# Side-chain chemistry of a minibinder against a Sphingomonas DUF192 protein

The site on this DUF192 domain-containing protein from Sphingomonas posed a mixed chemical problem. Built largely from loops, it presented aromatic rings among charged and polar groups, so a binder had to cover nonpolar surface while compensating for any water it stripped from the polar neighbours.

Target sequence: MRAFFAAALLTLAAPPFAVSAEPMGRAQSLASQPLAIRSGGTVHRFHVEVARTAQEQTTGLMFRRALAGDRGMIFPMQPPRFASFWMKNTLIPLDLLFLRDGGTISSIAPMATPLSLAPIDSIEPVVAVLELKGGEAARRGIKPGDVVTWQASPLRERPDKG

Starting minibinder, 66 residues: MKKKKFEFTTPSGKKYSYELEPDEDDPDMVRVISFAENGSTEELMPKEEPEKFLKRVKKKALKLDE

Predicted structure:
């Protein structure tokens, strides 16, 4: 005498979830350019991706699993503004360098915590934010007051549809 | 779910102008639009953050004005 389960189960399978959604968690790859930081008598050279559009800046370095010590991403601000960044979906620690007009480093937020939603603010209006591998600024002795140079985009205007 | 404006001018005459708009795609996010003479930029923040952010901006702007 045994009660039998009625485990017949025809559950409605959820649709294949991966196929019906936009890819989530995908790192972007953007065009790079040279960038230099002068710190005292030393020039540190990098190749940085440039995030120009709102979509590019929103994604930033999200989902990256590694960043080389001579790589990074620059976020131009036009017009200049107080910036507020976060580490949402950002899997590696970063140094955030806030650049005032002329490319002088205004402040550095070192070793920003991966995945943190806490805001990381500039202390003044900035023309760009530069993200480097976490700890790279300290390792190189880069500090506020040092000068960053890069090829700024043409300030003239946005792309035409044309 | 309404636009809000936030504007102030420092004693030295520097003007700061912002608009807050709910994000249409994520109800927990707000777009913060910063205006300047030659254009605007925007960023997304959690809905409880923009007023706190703008208070911090005003404090910093007044300190820089000294």
């Amino acid at each position: 005498m045994r009660a039998f389960f009625a485990a017949a189960l025809l559950t409605l399978a959820a649709p294949p979830f991966a196929v019906s959604a936009e890819p989530m968690g995908r790192a972007q790859s953007l065009a790079s350019q040279p960038l230099a930081i002068r710190s005292g008598g030393t020039v540190h050279r990098f190749h940085v991706e440039v995030a120009r559009t709102a979509q590019e800046q929103t994604t930033g370095l999200m989902f990256r699993r590694a960043l080389a010590g001579d790589r990074g991403m620059i976020f131009p601000m036009q017009p200049p503004r107080f910036a507020s960044f976060w580490m949402k979906n950002t899997l590696i620690p970063l140094d955030l360098l806030f650049l005032r007009d002329g490319g002088t480093i205004s402040s550095i937020a070192p070793m920003a915590t991966p995945l943190s939603l806490a805001p990381i603010d500039s202390i003044e209006p900035v023309v760009a934010v530069l993200e480097l591998k976490g700890g790279e600024a300290a390792r190189r002795g880069i500090k506020p007051g040092d000068v960053v140079t890069w090829q700024a985009s043409p300030l003239r205007e946005r792309p035409d549809k044309g | 779910m309404k636009k809000k404006k936030f504007e102030f001018t420092t004693p030295s005459g520097k003007k700061y102008s912002y608009e807050l708009e709910p994000d249409e795609d994520d109800p927990d996010m707000v777009r913060v639009i910063s205006f300047a003479e030659n254009g605007s930029t925007e960023e997304l923040m959690p809905k409880e953050e923009p007023e706190k952010f703008l208070k911090r901006v005003k404090k910093k702007a007044l300190k820089l004005d000294e």

Each design was made from, and compared with, the best sequence so far, termed the template. All structures and changes in binding were computed, not measured.

## Alanine 61 to valine

The alanine 61 to valine design was predicted to bind far less avidly than the template. Ala61, in the binder's helix, had rested against target Phe82, whereas the variant could not be placed reliably. The branched side chain probably needed more room than was available.

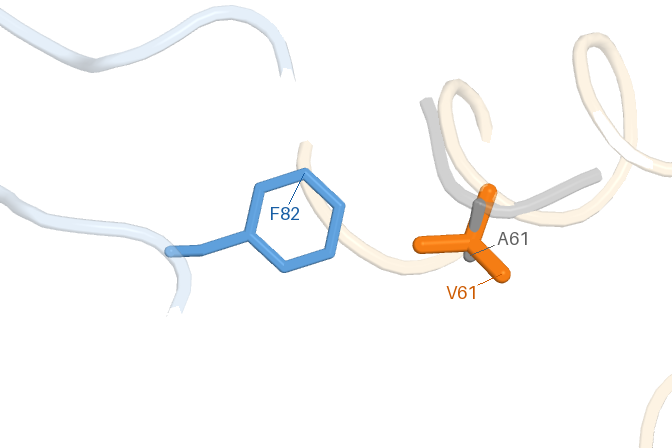
Alanine 61 to valine on the template's pose near target Phe82, with the old side chain gray, the new one orange and target residues blue. The close-ups each come from a single predicted structure, whose polar contacts are dashed; the description keeps to bonds found in a majority of the models.

## Phenylalanine 53 to leucine

Changing phenylalanine 53 to leucine severely impaired predicted binding. This helix residue had touched target Phe82 and Ser84, and no dependable complex emerged without it. Leucine remained hydrophobic but presumably could not replace the broad, flat ring.

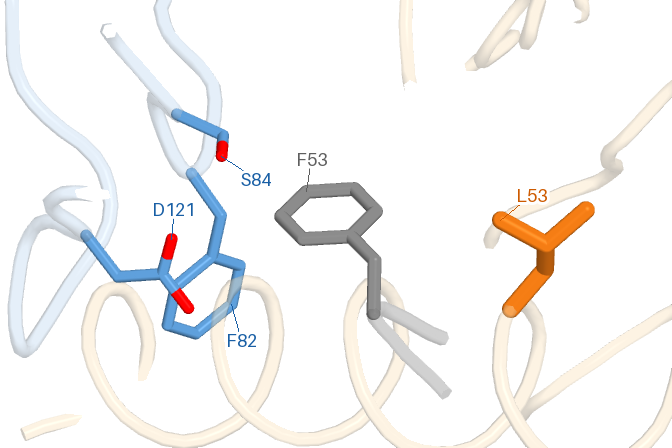
Phenylalanine 53 to leucine on the template's pose, with target Phe82, Ser84 and Asp121.

## Tyrosine 16 to isoleucine

With tyrosine 16 changed to isoleucine, the modelled complex was much weaker. Tyr16 had reached target Phe82 from the binder's second strand. The variant's placement was uncertain, perhaps because the shorter side chain could not span that distance.

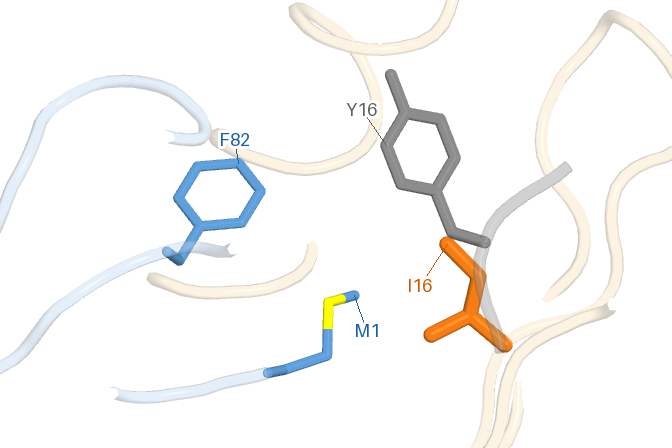
Tyrosine 16 to isoleucine, with target Met1 and Phe82.

## Phenylalanine 53 to methionine

A binder carrying phenylalanine 53 to methionine was expected to underperform the template. The ring's contacts with target Phe82 and Ser84 again gave way to an unresolved interface. The loss was smaller than with leucine, suggesting that flexible methionine imitated the ring somewhat better.

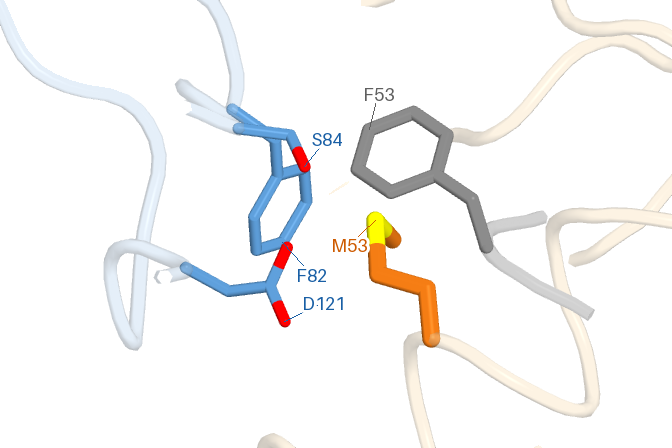
Phenylalanine 53 to methionine, with target Phe82, Ser84 and Asp121.

## Methionine 45 to glycine

The methionine 45 to glycine design was predicted to bind much more weakly. Met45, in the binder's fourth strand, had only grazed target Ser84, so contacts did not explain the loss of a defined complex. Glycine may have loosened the strand.

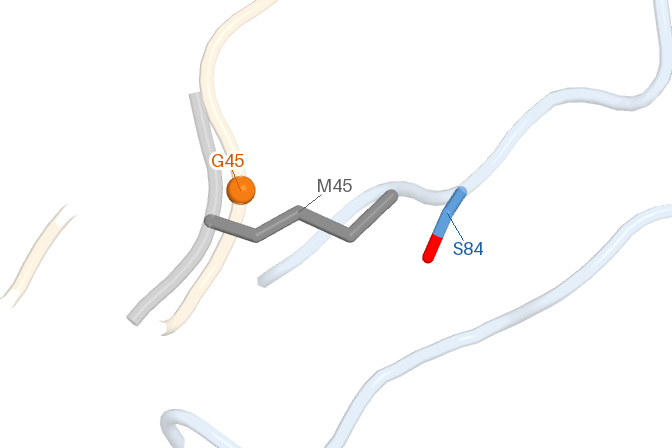
Methionine 45 to glycine on the template's pose, with target Ser84.

## Threonine 41 to aspartate

Mutating threonine 41 to aspartate improved predicted binding. In the fourth strand, Thr41 had lain against target Gln78 and Arg81, hydrogen bonding to the latter. Aspartate kept both neighbours and formed a salt bridge with the arginine, a charge pairing that probably explained the gain. This design became the template.

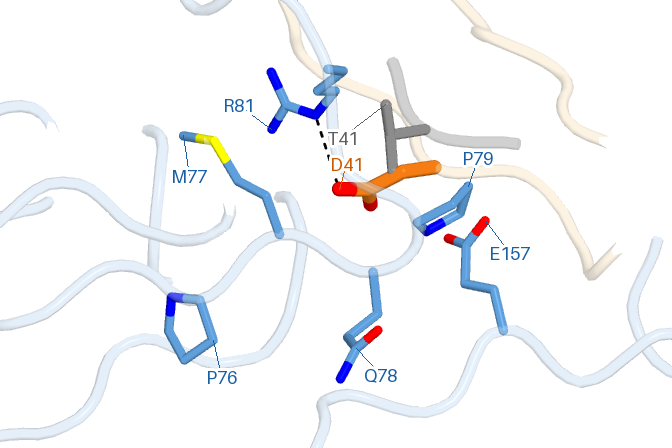
Threonine 41 to aspartate, with target Gln78, Pro79 and Arg81.

## Aspartate 41 to asparagine and arginine 56 to tyrosine

Combining aspartate 41 to asparagine with arginine 56 to tyrosine gave a far weaker computed complex. Binder Asp41 had paired with target Arg81, while Arg56 in the helix had touched target Pro119 and paired with target Asp121. Removing both charges plausibly explained why no convincing arrangement remained, but neither mutation was tested alone.

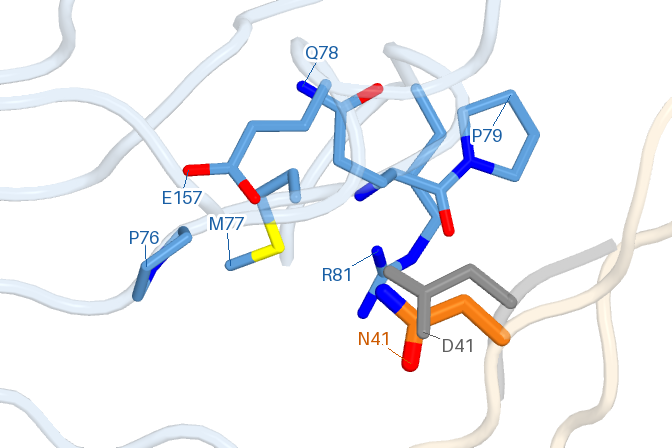
Aspartate 41 to asparagine, with target Gln78, Pro79 and Arg81.

## Glutamate 42 to arginine and alanine 61 to methionine

With glutamate 42 to arginine and alanine 61 to methionine, the binder was expected to fall far behind the template. Fourth-strand Glu42 had contacted target Ala54, and Ala61 target Phe82. Charge reversal, crowding of the ring, or both could have left the new interface ill-defined.

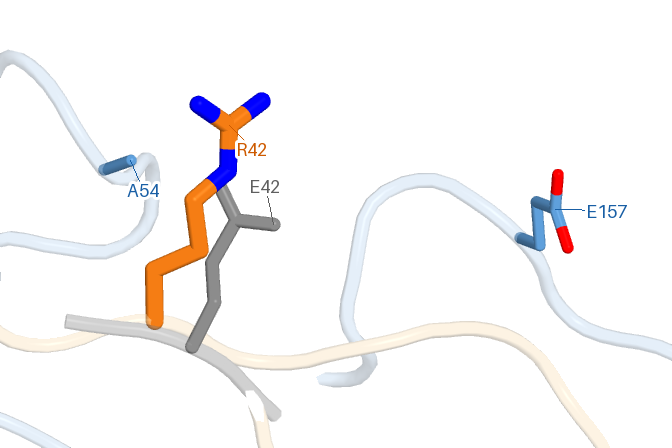
Glutamate 42 to arginine, with target Ala54 and Glu157.

## Alanine 61 to lysine

The alanine 61 to lysine design was predicted to bind far less avidly. A long, charged side chain replaced the methyl group beside target Phe82, and no reliable placement was found. Like valine and methionine, lysine seemed too large here.

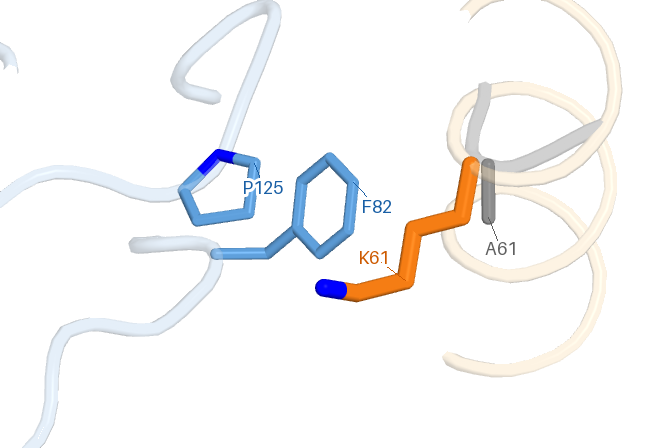
Alanine 61 to lysine on the template's pose, with target Phe82 and Pro125.

## Aspartate 23 to phenylalanine and lysine 60 to isoleucine

Together, aspartate 23 to phenylalanine and lysine 60 to isoleucine improved modelled binding. Binder loop position 23 made no persistent target contact before or after. In the helix, Ile60 retained lysine's contacts with target Phe82 and Ile123 but gave up a salt bridge to target Asp121 and a hydrogen bond to the backbone of target Ser122. Isoleucine may have suited the two nonpolar neighbours better, although its contribution was not isolated. Both mutations joined Asp41 in the template.

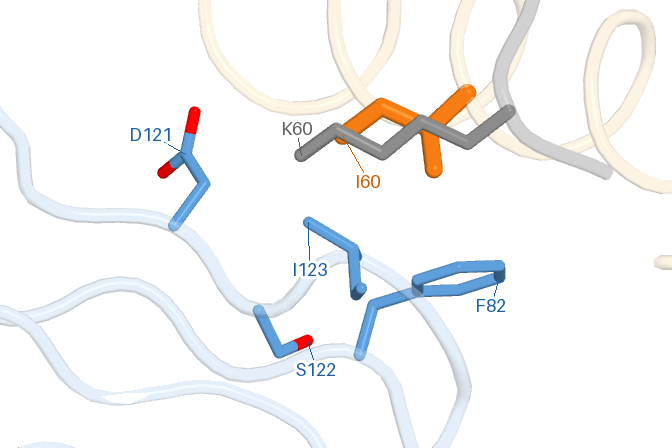
Lysine 60 to isoleucine, with target Phe82, Asp121, Ser122 and Ile123.

## Asparagine 38 to leucine and glutamate 43 to aspartate

The complex bearing asparagine 38 to leucine and glutamate 43 to aspartate was computed to be much less tight. Binder loop residue Asn38 had no lasting target partner, whereas fourth-strand Glu43 had formed a salt bridge with target Arg81. Shortening the acid may have broken that pairing, but the uncertain geometry and second mutation left the cause open.

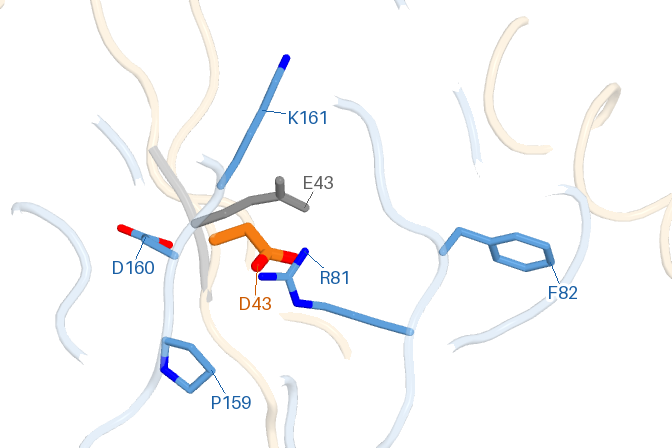
Glutamate 43 to aspartate on the template's pose, with target Arg81 and Phe82.

## Glutamate 42 to aspartate

A binder with glutamate 42 changed to aspartate was expected to underperform greatly. In this template Glu42 only brushed target Arg81, so contacts offered little explanation for the unresolved complex. Aspartate's poorer fit to β-strands may have mattered.

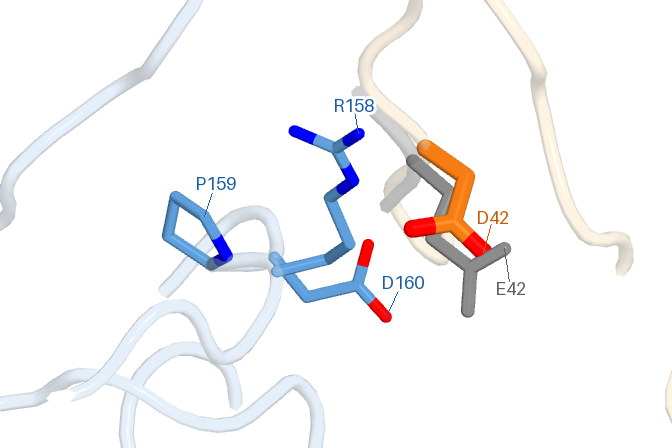
Glutamate 42 to aspartate on the template's pose, with target Arg158, Pro159 and Asp160.

## Glutamate 42 to asparagine and valine 57 to tryptophan

The design pairing glutamate 42 to asparagine with valine 57 to tryptophan was predicted to bind far more weakly. Glu42 had skimmed target Arg81, and helix residue Val57 had sat against target Phe82. The variant had no trustworthy placement, possibly because asparagine unsettled the strand or tryptophan crowded the ring.

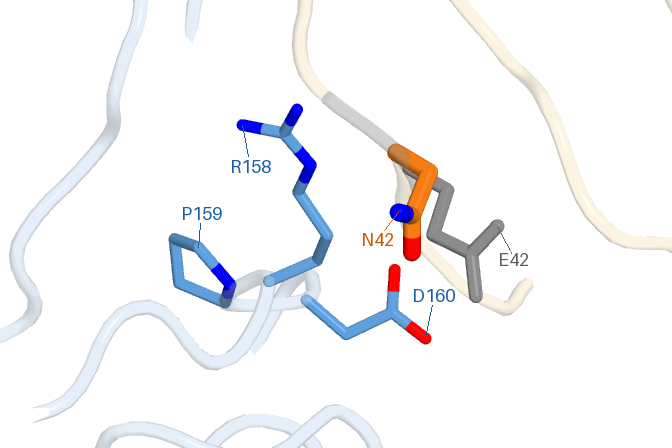
Glutamate 42 to asparagine on the template's pose, with target Arg158, Pro159 and Asp160.

## Aspartate 41 to glutamate

Changing aspartate 41 to glutamate sharply impaired computed binding. Asp41 had touched target Gln78 and paired with target Arg81, yet glutamate yielded no clear interface despite its identical charge. Its extra methylene probably misplaced the carboxylate.

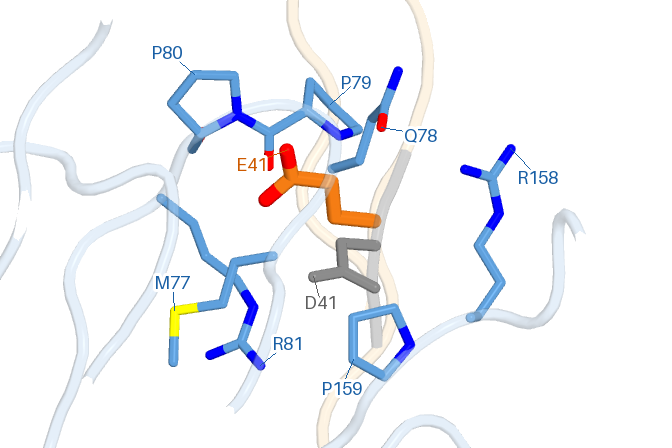
Aspartate 41 to glutamate on the template's pose, with target Gln78, Pro79 and Arg81.

## Tyrosine 16 to tryptophan

The tyrosine 16 to tryptophan complex was modelled as far less tight than the template's. Tyrosine's contact with target Phe82 had no dependable counterpart in the variant. Alongside the isoleucine result, this suggested that shape mattered beyond hydrophobic or aromatic character.

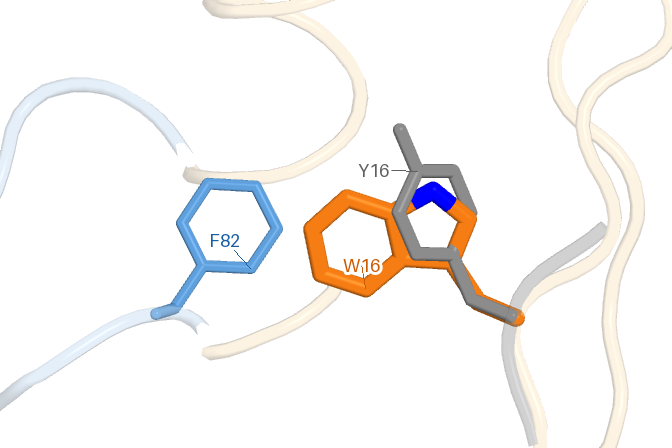
Tyrosine 16 to tryptophan on the template's pose, with target Phe82.

## Serine 34 to histidine

With serine 34 changed to histidine, the binder was expected to outbind the template. Both residues contacted target Arg81 from the third strand, but the imidazole ring may have offered it a broader surface. Elsewhere, binder Glu49 gained a contact with target Trp86. The mutation was retained.

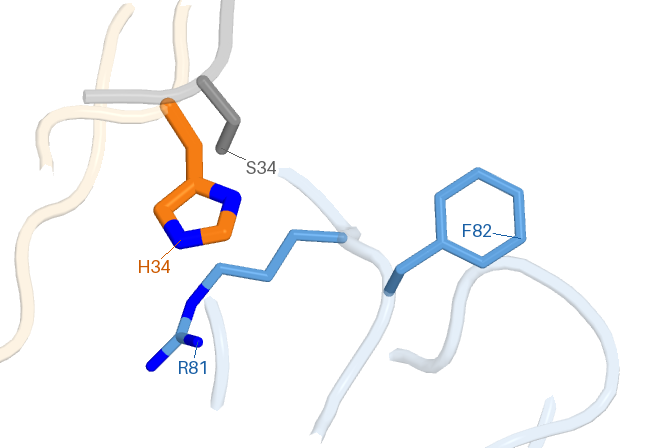
Serine 34 to histidine, with target Arg81 and Phe82.

## What the predictions favored

The best design combined aspartate 23 to phenylalanine, serine 34 to histidine, threonine 41 to aspartate and lysine 60 to isoleucine. It was predicted to bind far better than the starting minibinder, with a confidently modelled interface.

Final sequence: MKKKKFEFTTPSGKKYSYELEPFEDDPDMVRVIHFAENGSDEELMPKEEPEKFLKRVKKIALKLDE

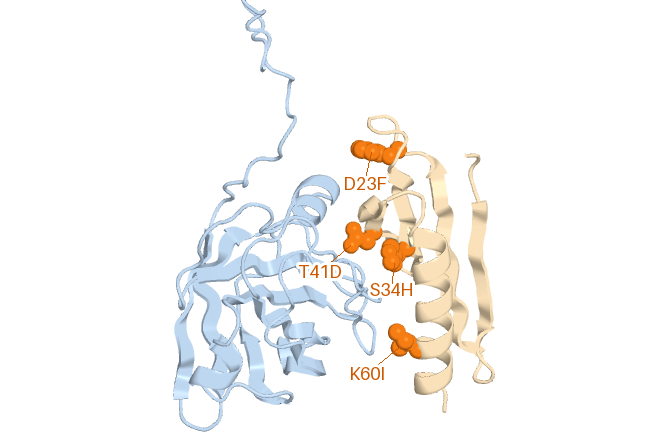
The final complex, with the target pale blue, the binder pale orange and the mutated side chains as orange spheres.

The predictions favored a closely fitted nonpolar surround for target Phe82, supplied by binder Tyr16, Val57, Ile60, Ala61 and Leu64. Position 61 did best when small, position 16 with tyrosine, and position 53, finally resting on target Ser84, with phenylalanine.

Around target Arg81, they favored binder His34 and two acids, a short Asp41 and a longer Glu43. Binder Arg56 supplied the opposite charge for target Asp121 and a hydrogen bond to target Ser84, while binder Pro46 and Glu49 lay against target Trp86.

The predictions disfavored larger side chains at binder positions 16 and 61, loss of the ring at 53, lengthening of the acid at 41, and joint removal of the charges at 41 and 56. They also disfavored aspartate at 42 and glycine at 45, suggesting that the fourth strand needed preserving even where it hardly met the target.